The target is a pyridoxamine 5'-phosphate oxidase-related FMN-binding protein from Actinomycetota.

Target sequence: MARRIATNTAVDREGLLEFLRSEKRAVLTTYRKDGGLQMSPVVYGVDDRGRVLVSTYPSRAKAANIRRRPQVSLCILGADFDDAWVQINGLATVIDLPDSVEVLVEYFRAVGGEHPNWQEYREAMVTQGKSVIVVEIESWGPIATGGFPATLAQE

Starting minibinder: MEMTEAEKAYEEMKELIEEIKAGKYGSIEEAKYILYYLFIIVLNDEDDELLAFKGLDLFQQVKKLLEEQ

In silico complex, binder last:
């Protein structure tokens, strides 16, 4: 029987964005004040300009870390753990109320689609005090799947 | 400990799935409105970002069920 073989596929920006738009899950990595890493799971969206969006609250560690040091990485995941994944790297900005509201609309559109009542969504974002992280992608690795090295896949 | 608002919303999404499977819902428009309302609460949970992953799974599942009605 053939074994699953690990793959790595280099992609250009268009191929990267196609993959990113097909997924919604990631682990976001930011830098703590002491230089260590902080990692957290996030649900992300991609806007029409190819920016990665993550909703947050202004008091969260990821937001504080980004305000201090804007370099971030995300490991983009599929719904299943053994699905393809990619690391992206970029520069992040935290946008707070009131400017966050329209960016959060684009975030929700990317994640959930058209909301049946955008006015109620906007009001909820204001009431909850929501901010949004916006990532400009600078570099990325190959799209990868796990598996055996080719030499071990021989029967 | 009492459930958070996001945890309550997540449980309500699970109940919505069962109601749809049983044919116990008003209109598709009302079910979608409830789904989106609950999903926003779960997606925006302050203390449990893994609940957002679980909520995304349920949201997609319920949305698919409603489209099949």
């Amino acid at each position: 029987m053939a074994r699953r073989i690990a793959t790595n596929t280099a992609v250009d920006r268009e191929g990267l964005l196609e993959f990113l738009r097909s997924e919604k899950r990631a682990v976001l990595t930011t830098y703590r004040k002491d230089g260590g890493l902080q990692m957290s799971p996030v649900v992300y969206g991609v806007d029409d300009r190819g920016r990665v969006l993550v909703s947050t609250y202004p008091s969260r560690a990821k937001a504080a870390n980004i305000r201090r040091r804007p370099q971030v990485s995300l490991c983009i995941l599929g719904a299943d753990f053994d699905d393809a994944w990619v690391q992206i790297n970029g520069l992040a900005t935290v946008i707070d109320l009131p400017d966050s509201v329209e960016v959060l609309v684009e975030y929700f559109r990317a994640v959930g689609g058209e909301h049946p009542n955008w006015q109620e969504y906007r009001e909820a974002m204001v009431t909850q005090g929501k901010s949004v992280i916006v990532v400009e992608i600078e570099s990325w690795g190959p799209i990868a799947t796990g598996g055996f090295p080719a030499t071990l896949a021989q029967e | 400990m009492e459930m958070t608002e996001a945890e309550k919303a997540y449980e309500e999404m699970k109940e919505l799935i069962e109601e749809i499977k049983a044919g116990k819902y008003g209109s598709i428009e009302e079910a979608k409105y409830i789904l989106y309302y609950l999903f926003i609460i779960v997606l925006n949970d302050e203390d449990d970002e893994l609940l957002a992953f679980k909520g995304l799974d349920l949201f997609q599942q319920v949305k698919k069920l409603l489209e099949e009605q």

All structures here are computed, as are the effects on binding, and none has been checked by experiment.

The first mutant is Ile40Val, in the binder's second helix, where isoleucine rests against the target's Phe108, His115 and Tyr121. Predicted affinity is much higher. Valine keeps Phe108 and Tyr121 but gives up His115, and elsewhere binder Glu46 gains a salt bridge to target Arg60 and the backbone of binder Phe53 bonds to target Arg25. The smaller side chain may let the whole binder seat better. This mutant becomes the baseline.

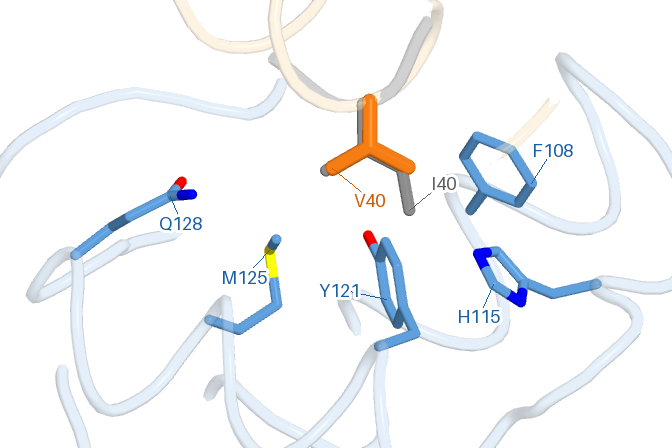
Ile40Val near target Phe108, His115 and Tyr121, with the old side chain gray, the new one orange and target residues blue. Throughout, dashed lines are the polar contacts of just the one model drawn; a bond that most other predictions lack is treated as absent in the text.

Val40Met changes the same position, where valine touches target Phe108 and Tyr121. The mutant is predicted to bind worse. Methionine keeps Tyr121 and reaches target Ala124 but leaves Phe108, which suggests that a long chain fits this aromatic patch less well than a compact one. Valine stays.

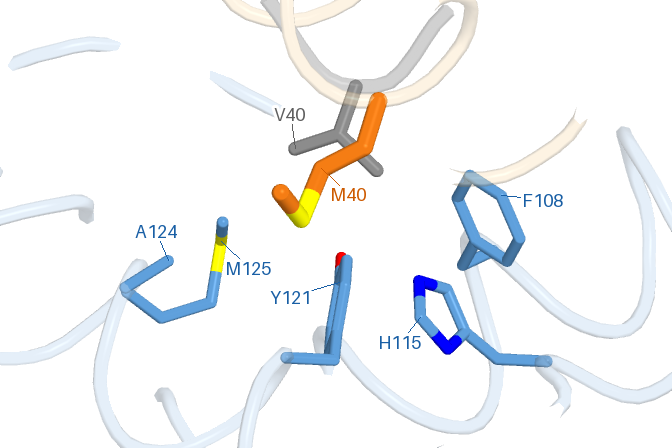
Val40Met with target Phe108, Tyr121 and Ala124.

One turn along comes Asn44Ser. The asparagine hydrogen bonds to target Gln128 and, through its own backbone, to target Tyr57. By the model, this mutant is more likely to bind. Serine preserves the backbone bond and still lies against Gln128. Binder Glu49 gains a salt bridge to target Arg60, while binder Leu43 trades contact with target Val43 and Tyr107 for a backbone bond to Lys130. A shorter residue probably lets this end of the helix settle differently. Ser44 joins Val40 in the baseline.

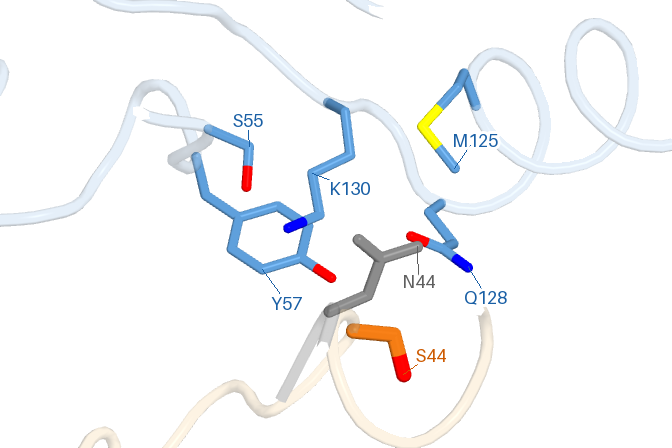
Asn44Ser beside target Tyr57, Gln128 and Lys130.

Tyr37Ser replaces a second-helix tyrosine that has no lasting contact with the target. Predicted affinity is about the same. Serine makes no such contact either, so the ring seems dispensable for the interface. The mutation is not kept.

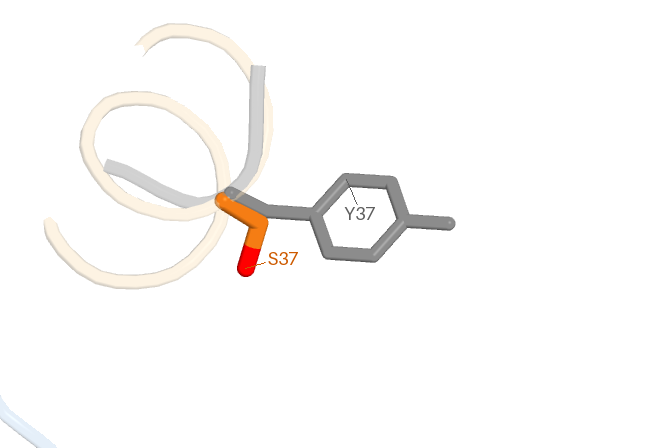
Tyr37Ser, with no target residue near enough to draw.

In the third helix, Phe59Gly removes a ring that lies on target Gly112. This one is far inferior by the score, and the model cannot place the binder reliably. A target glycine leaves backbone exposed for a flat ring to cover, and losing that cover is a likely cause. Glycine may also weaken the binder's helix.

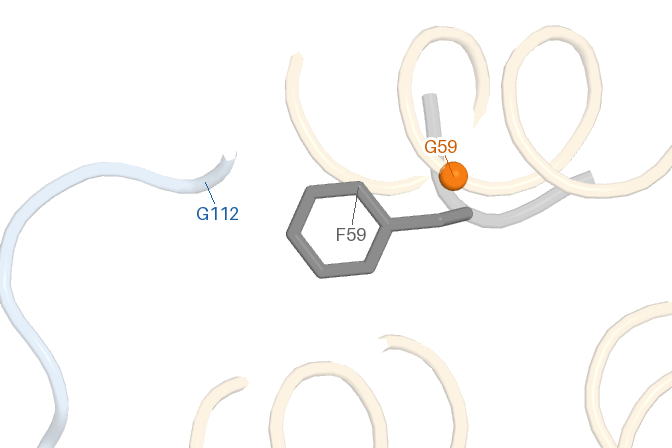
Phe59Gly opposite target Gly112.

Leu56Phe alters the same helix where leucine meets target Lys24, Arg25 and Val43. The mutant is predicted to bind much worse. Phenylalanine retains those partners and adds target Val111, but binder Leu50 comes off target Pro41 and binder Phe53 loses its backbone bond to Arg25. The extra bulk appears to gain a local contact at the expense of its neighbors.

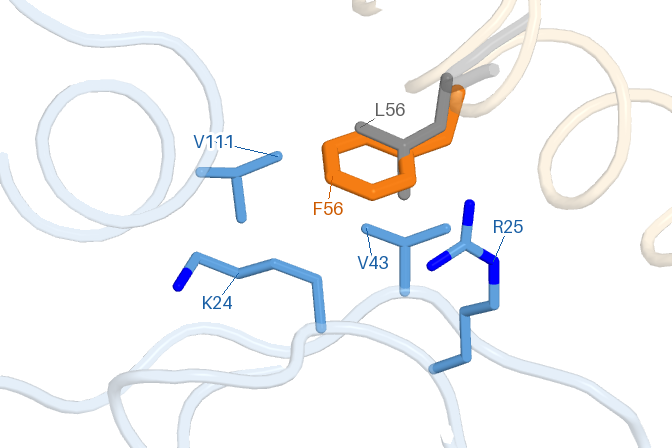
Leu56Phe among target Lys24, Arg25, Val43 and Val111.

Tyr36Asn, Phe53Val and Gln60Asp arrive together. In the second helix, Tyr36 touches target Phe108, Gly112, His115 and Pro116 and hydrogen bonds to the Gly112 backbone. In the third, Phe53 covers target Arg25, Pro41, Val42 and Val43, while Gln60 only grazes target Lys24 and Arg25. The score hardly moves. Asn36 keeps just Phe108 and Pro116, and Val53 just Arg25 and Pro41, but Asp60 forms salt bridges with Lys24 and Arg25. New charge pairing may offset lost packing, though the effects cannot be separated. The baseline stands.

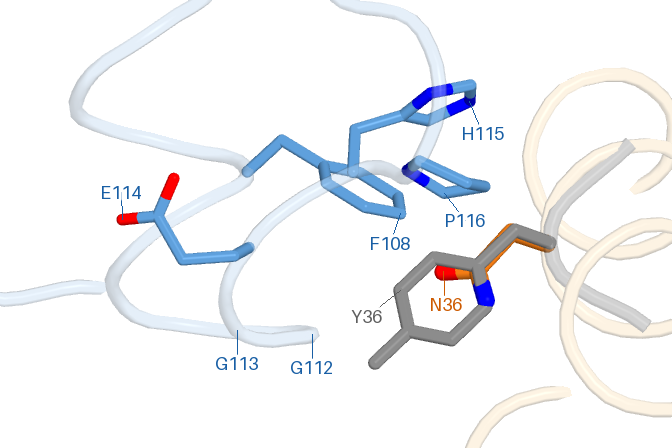
Tyr36Asn with target Phe108, Gly112, His115 and Pro116.

Leu56Trp returns to the leucine that contacts target Lys24, Arg25 and Val43. Predicted affinity is much lower. Tryptophan hydrogen bonds to the backbone of target Val111 but holds only Lys24 of the original partners. Taken with the phenylalanine result, this suggests a site that suits leucine and accommodates an aromatic ring poorly.

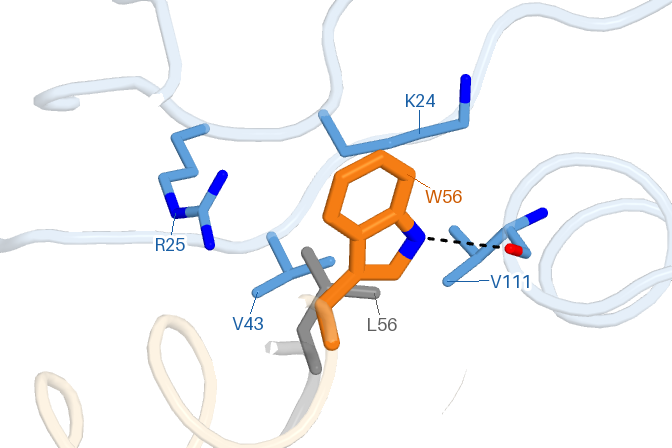
Leu56Trp and target Lys24, Arg25, Val43 and Val111.

Phe59Leu puts an aliphatic side chain in place of the ring on target Gly112. By the model, the mutant is far less likely to bind. Leucine only brushes target Val111 and Gly112. Since it is both hydrophobic and comfortable in a helix, the missing property is probably the reach and flat face of phenylalanine.

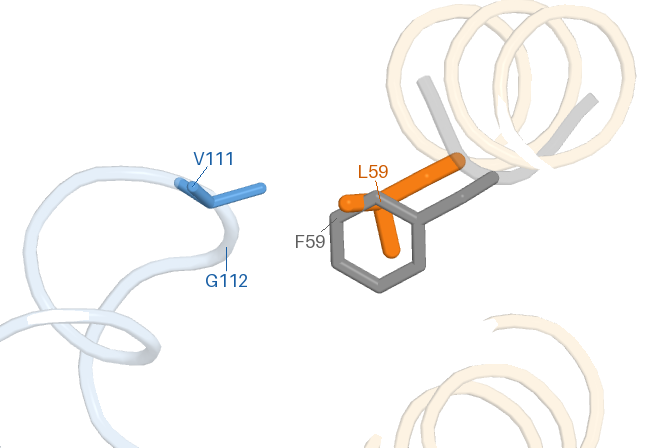
Phe59Leu beside target Val111 and Gly112.

Asp57Leu changes a third-helix aspartate that has only marginal contact with target Arg25 in the baseline. The result is far inferior by the score. Leucine's contact with Arg25 is just as faint, so the contacts do not explain the drop. Asp57 does form a salt bridge with that arginine in the starting complex, so its negative charge may matter.

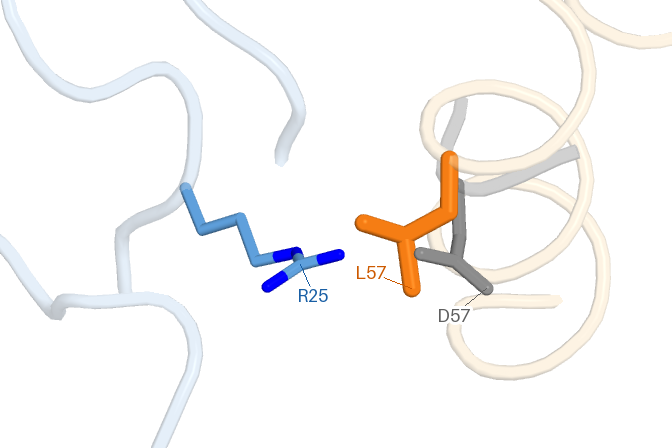
Asp57Leu near target Arg25.

Back in the second helix, Phe39Trp enlarges a ring that sits against target Phe108 and Val111. It is predicted to bind worse. Tryptophan touches the same residues, leaving no clear cause, though it may be harder to fit while reaching nothing new.

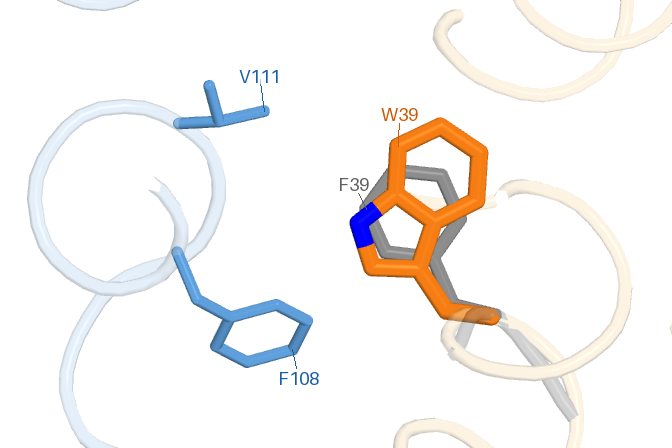
Phe39Trp against target Phe108 and Val111.

The next mutant combines Ile28Pro, Val40Ser and Ser44Asp, all in the second helix. Ile28 has no stable target contact, Val40 touches target Phe108 and Tyr121, and Ser44 meets target Tyr57 and Gln128. Predicted affinity is far lower. Pro28 stays off the interface, Ser40 keeps valine's partners, and Asp44 switches to a hydrogen bond with target Ser55 and a salt bridge with Lys130. Binder Glu46 and Glu49 lose bonds to target Arg60. Proline could disturb the helix and serine is a polar match for an aromatic patch, but this mutant cannot assign the blame.

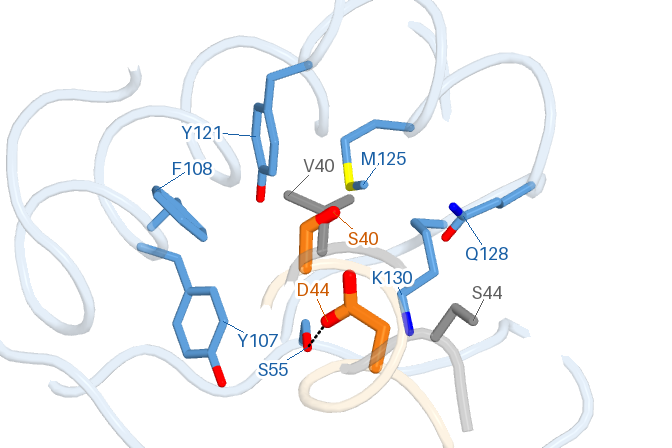
Ser44Asp and Val40Ser with target Ser55, Phe108, Tyr121 and Lys130.

Ser44Asp is then made alone, replacing the serine that touches target Gln128 and bonds through its backbone to target Tyr57. This mutant is less likely to bind, by the model. Aspartate keeps both contacts and adds a salt bridge to target Lys130, yet binder Leu43 loses its backbone bond to that lysine and binder Glu49 its bridge to target Arg60. The new charge may disrupt more than it adds. The milder loss suggests that Ile28Pro, Val40Ser or both contribute to the previous result.

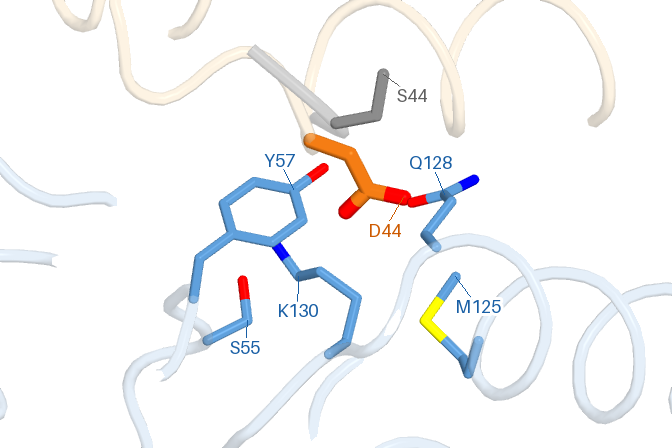
Ser44Asp beside target Tyr57, Gln128 and Lys130.

Val40Ile restores the starting residue where valine contacts target Phe108 and Tyr121, now with binder Ser44 present. The mutant is predicted to bind much worse. Isoleucine touches target His115 and Tyr121 and misses Phe108. Its extra carbon seems to be too much with either asparagine or serine at binder position 44.

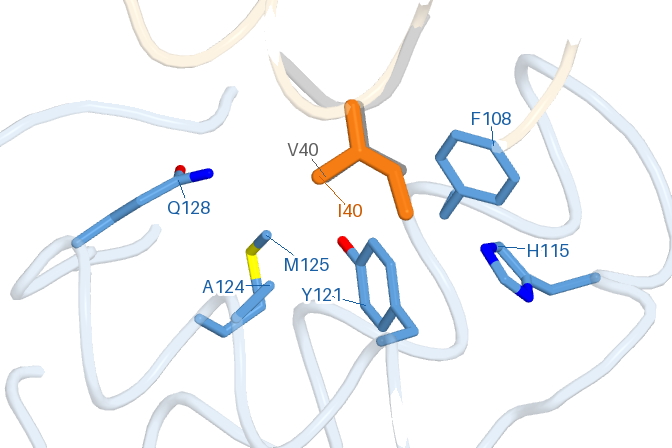
Val40Ile among target Phe108, His115 and Tyr121.

Phe39Ile, Leu43Arg and Glu49Asn come as a set. Phe39 lies against target Phe108 and Val111, and Leu43 touches Phe108 and bonds through its backbone to target Lys130. Glu49, in the third helix, contacts target Pro41 and forms salt bridges with Arg60 and Lys62. By the score, the combination is far inferior. The binder shifts on the target: Ile39 loses Val111, Arg43 leaves Phe108 for target Val43 and Tyr107, and Asn49 has no persistent partner. Thinner hydrophobic packing and lost charge pairing are both plausible causes, and neither is isolated.

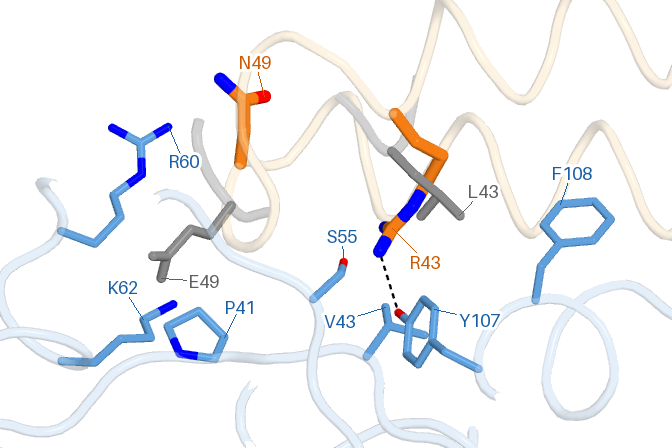
Leu43Arg and Glu49Asn with target Pro41, Val43, Arg60, Lys62, Tyr107 and Phe108.

Glu49Asp shortens the acid that reaches target Pro41, Arg60 and Lys62. Predicted affinity is essentially unchanged. Aspartate loses the salt bridges and scarcely reaches Pro41, but binder Asp48 picks up Lys62, so neighboring acids may be able to stand in for one another. The baseline keeps Glu49.

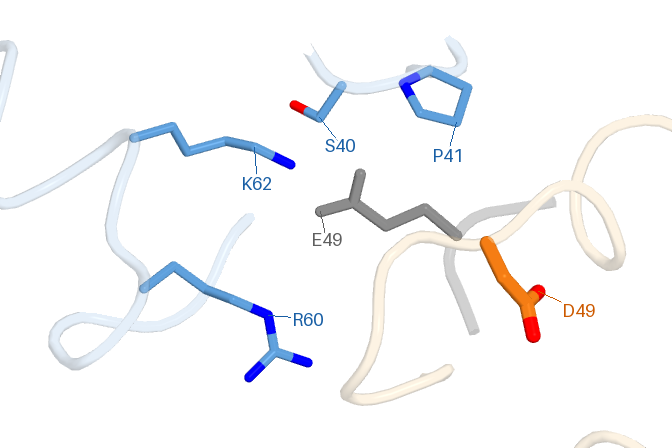
Glu49Asp near target Pro41, Arg60 and Lys62.

Phe53Glu puts an acid in place of the ring spanning target Arg25, Pro41, Val42 and Val43. The model makes this mutant much less likely to bind and finds no dependable arrangement for the complex. Despite the nearby arginine, the patch is largely nonpolar, and burying a carboxylate there is probably costly.

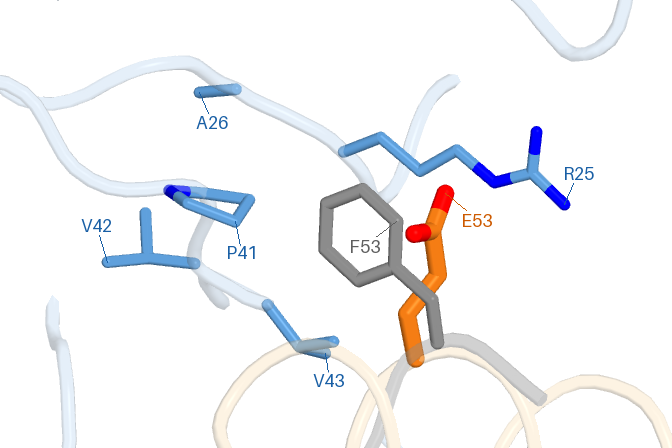
Phe53Glu with target Arg25, Pro41, Val42 and Val43.

Ile28Val trims a second-helix residue with no regular partner on the target. The mutant is predicted to bind about as well as the baseline. Valine also stays clear of the target, consistent with a mild change outside the interface, and it is not carried forward.

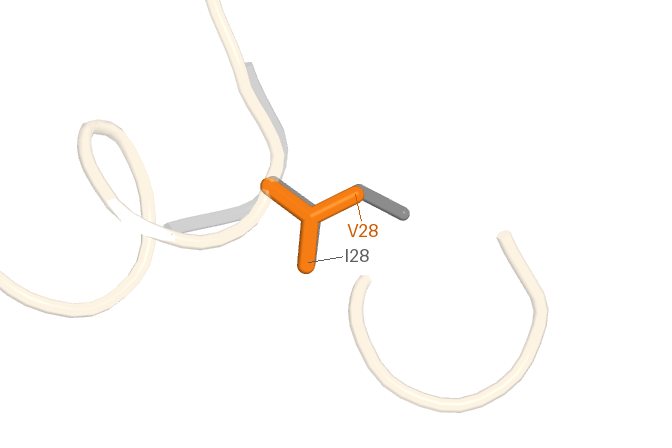
Ile28Val, with no target residue within drawing range.

Tyr33Asp, Tyr36Phe and Glu49Pro are made together. Tyr33, in the second helix, touches and hydrogen bonds to target Glu120. Tyr36 contacts target Phe108, His115 and Pro116 and bonds to the Gly112 backbone, while Glu49 meets target Pro41, Arg60 and Lys62. Predicted affinity is higher. Asp33 only skims Pro116, Phe36 keeps the ring's contacts apart from Gly112, and Pro49 rests on Pro41 without the salt bridges. Binder Glu46 gains a hydrogen bond to target Thr56, and binder Leu43 regains target Val43. Proline may steady the start of the third helix, but no single mutation can be credited. All three enter the baseline.

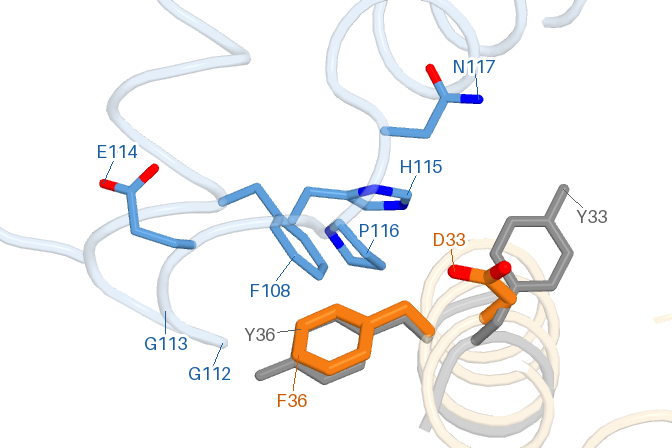
Tyr36Phe and Tyr33Asp beside target Phe108, Gly112, His115 and Pro116.

The best design overall carries Tyr33Asp, Tyr36Phe, Ile40Val, Asn44Ser and Glu49Pro. It is predicted to bind far better than the starting minibinder, with a confidently modeled interface.

Final sequence: MEMTEAEKAYEEMKELIEEIKAGKYGSIEEAKDILFYLFVIVLSDEDDPLLAFKGLDLFQQVKKLLEEQ

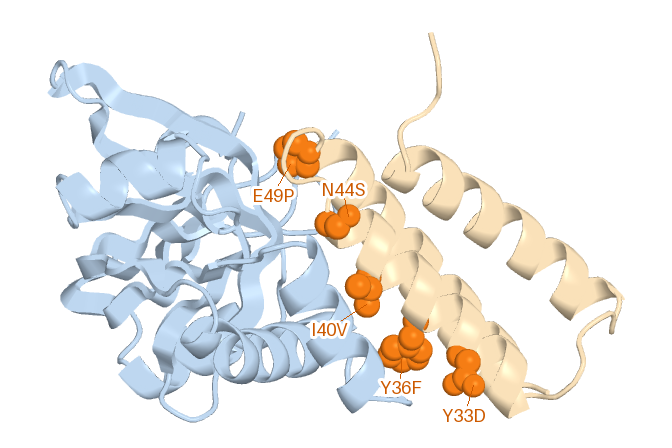
The whole final complex, with the target pale blue, the binder pale orange and side chains that differ from the start as orange spheres.

For this target, the predictions favor closely sized hydrophobic side chains on two helices. On the second helix, Phe36, Phe39, Val40 and Leu43 gather around target Phe108. Position 40 does better with valine than with isoleucine or methionine, 39 prefers phenylalanine to tryptophan, and 36 can do without a hydroxyl. On the third helix, Phe53 covers target Arg25 and Pro41 through Val43, Leu56 fits against target Lys24 and Arg25, and Phe59 lays its ring over target Gly112.

Around that core, the predictions favor a small, neutral serine at binder position 44 and acids facing the target's basic residues: Asp57 toward target Arg25, and the loop's Glu46 and Asp47 toward the patch formed by target Arg60 and Lys62. Binder position 49 need not be charged, and positions 28 and 37 tolerate valine and serine, respectively. The changes to avoid, by the model, are extra bulk at 39, 40 or 56, an acid at 44 or 53, a hydrophobic replacement for Asp57, and loss of the ring at 59.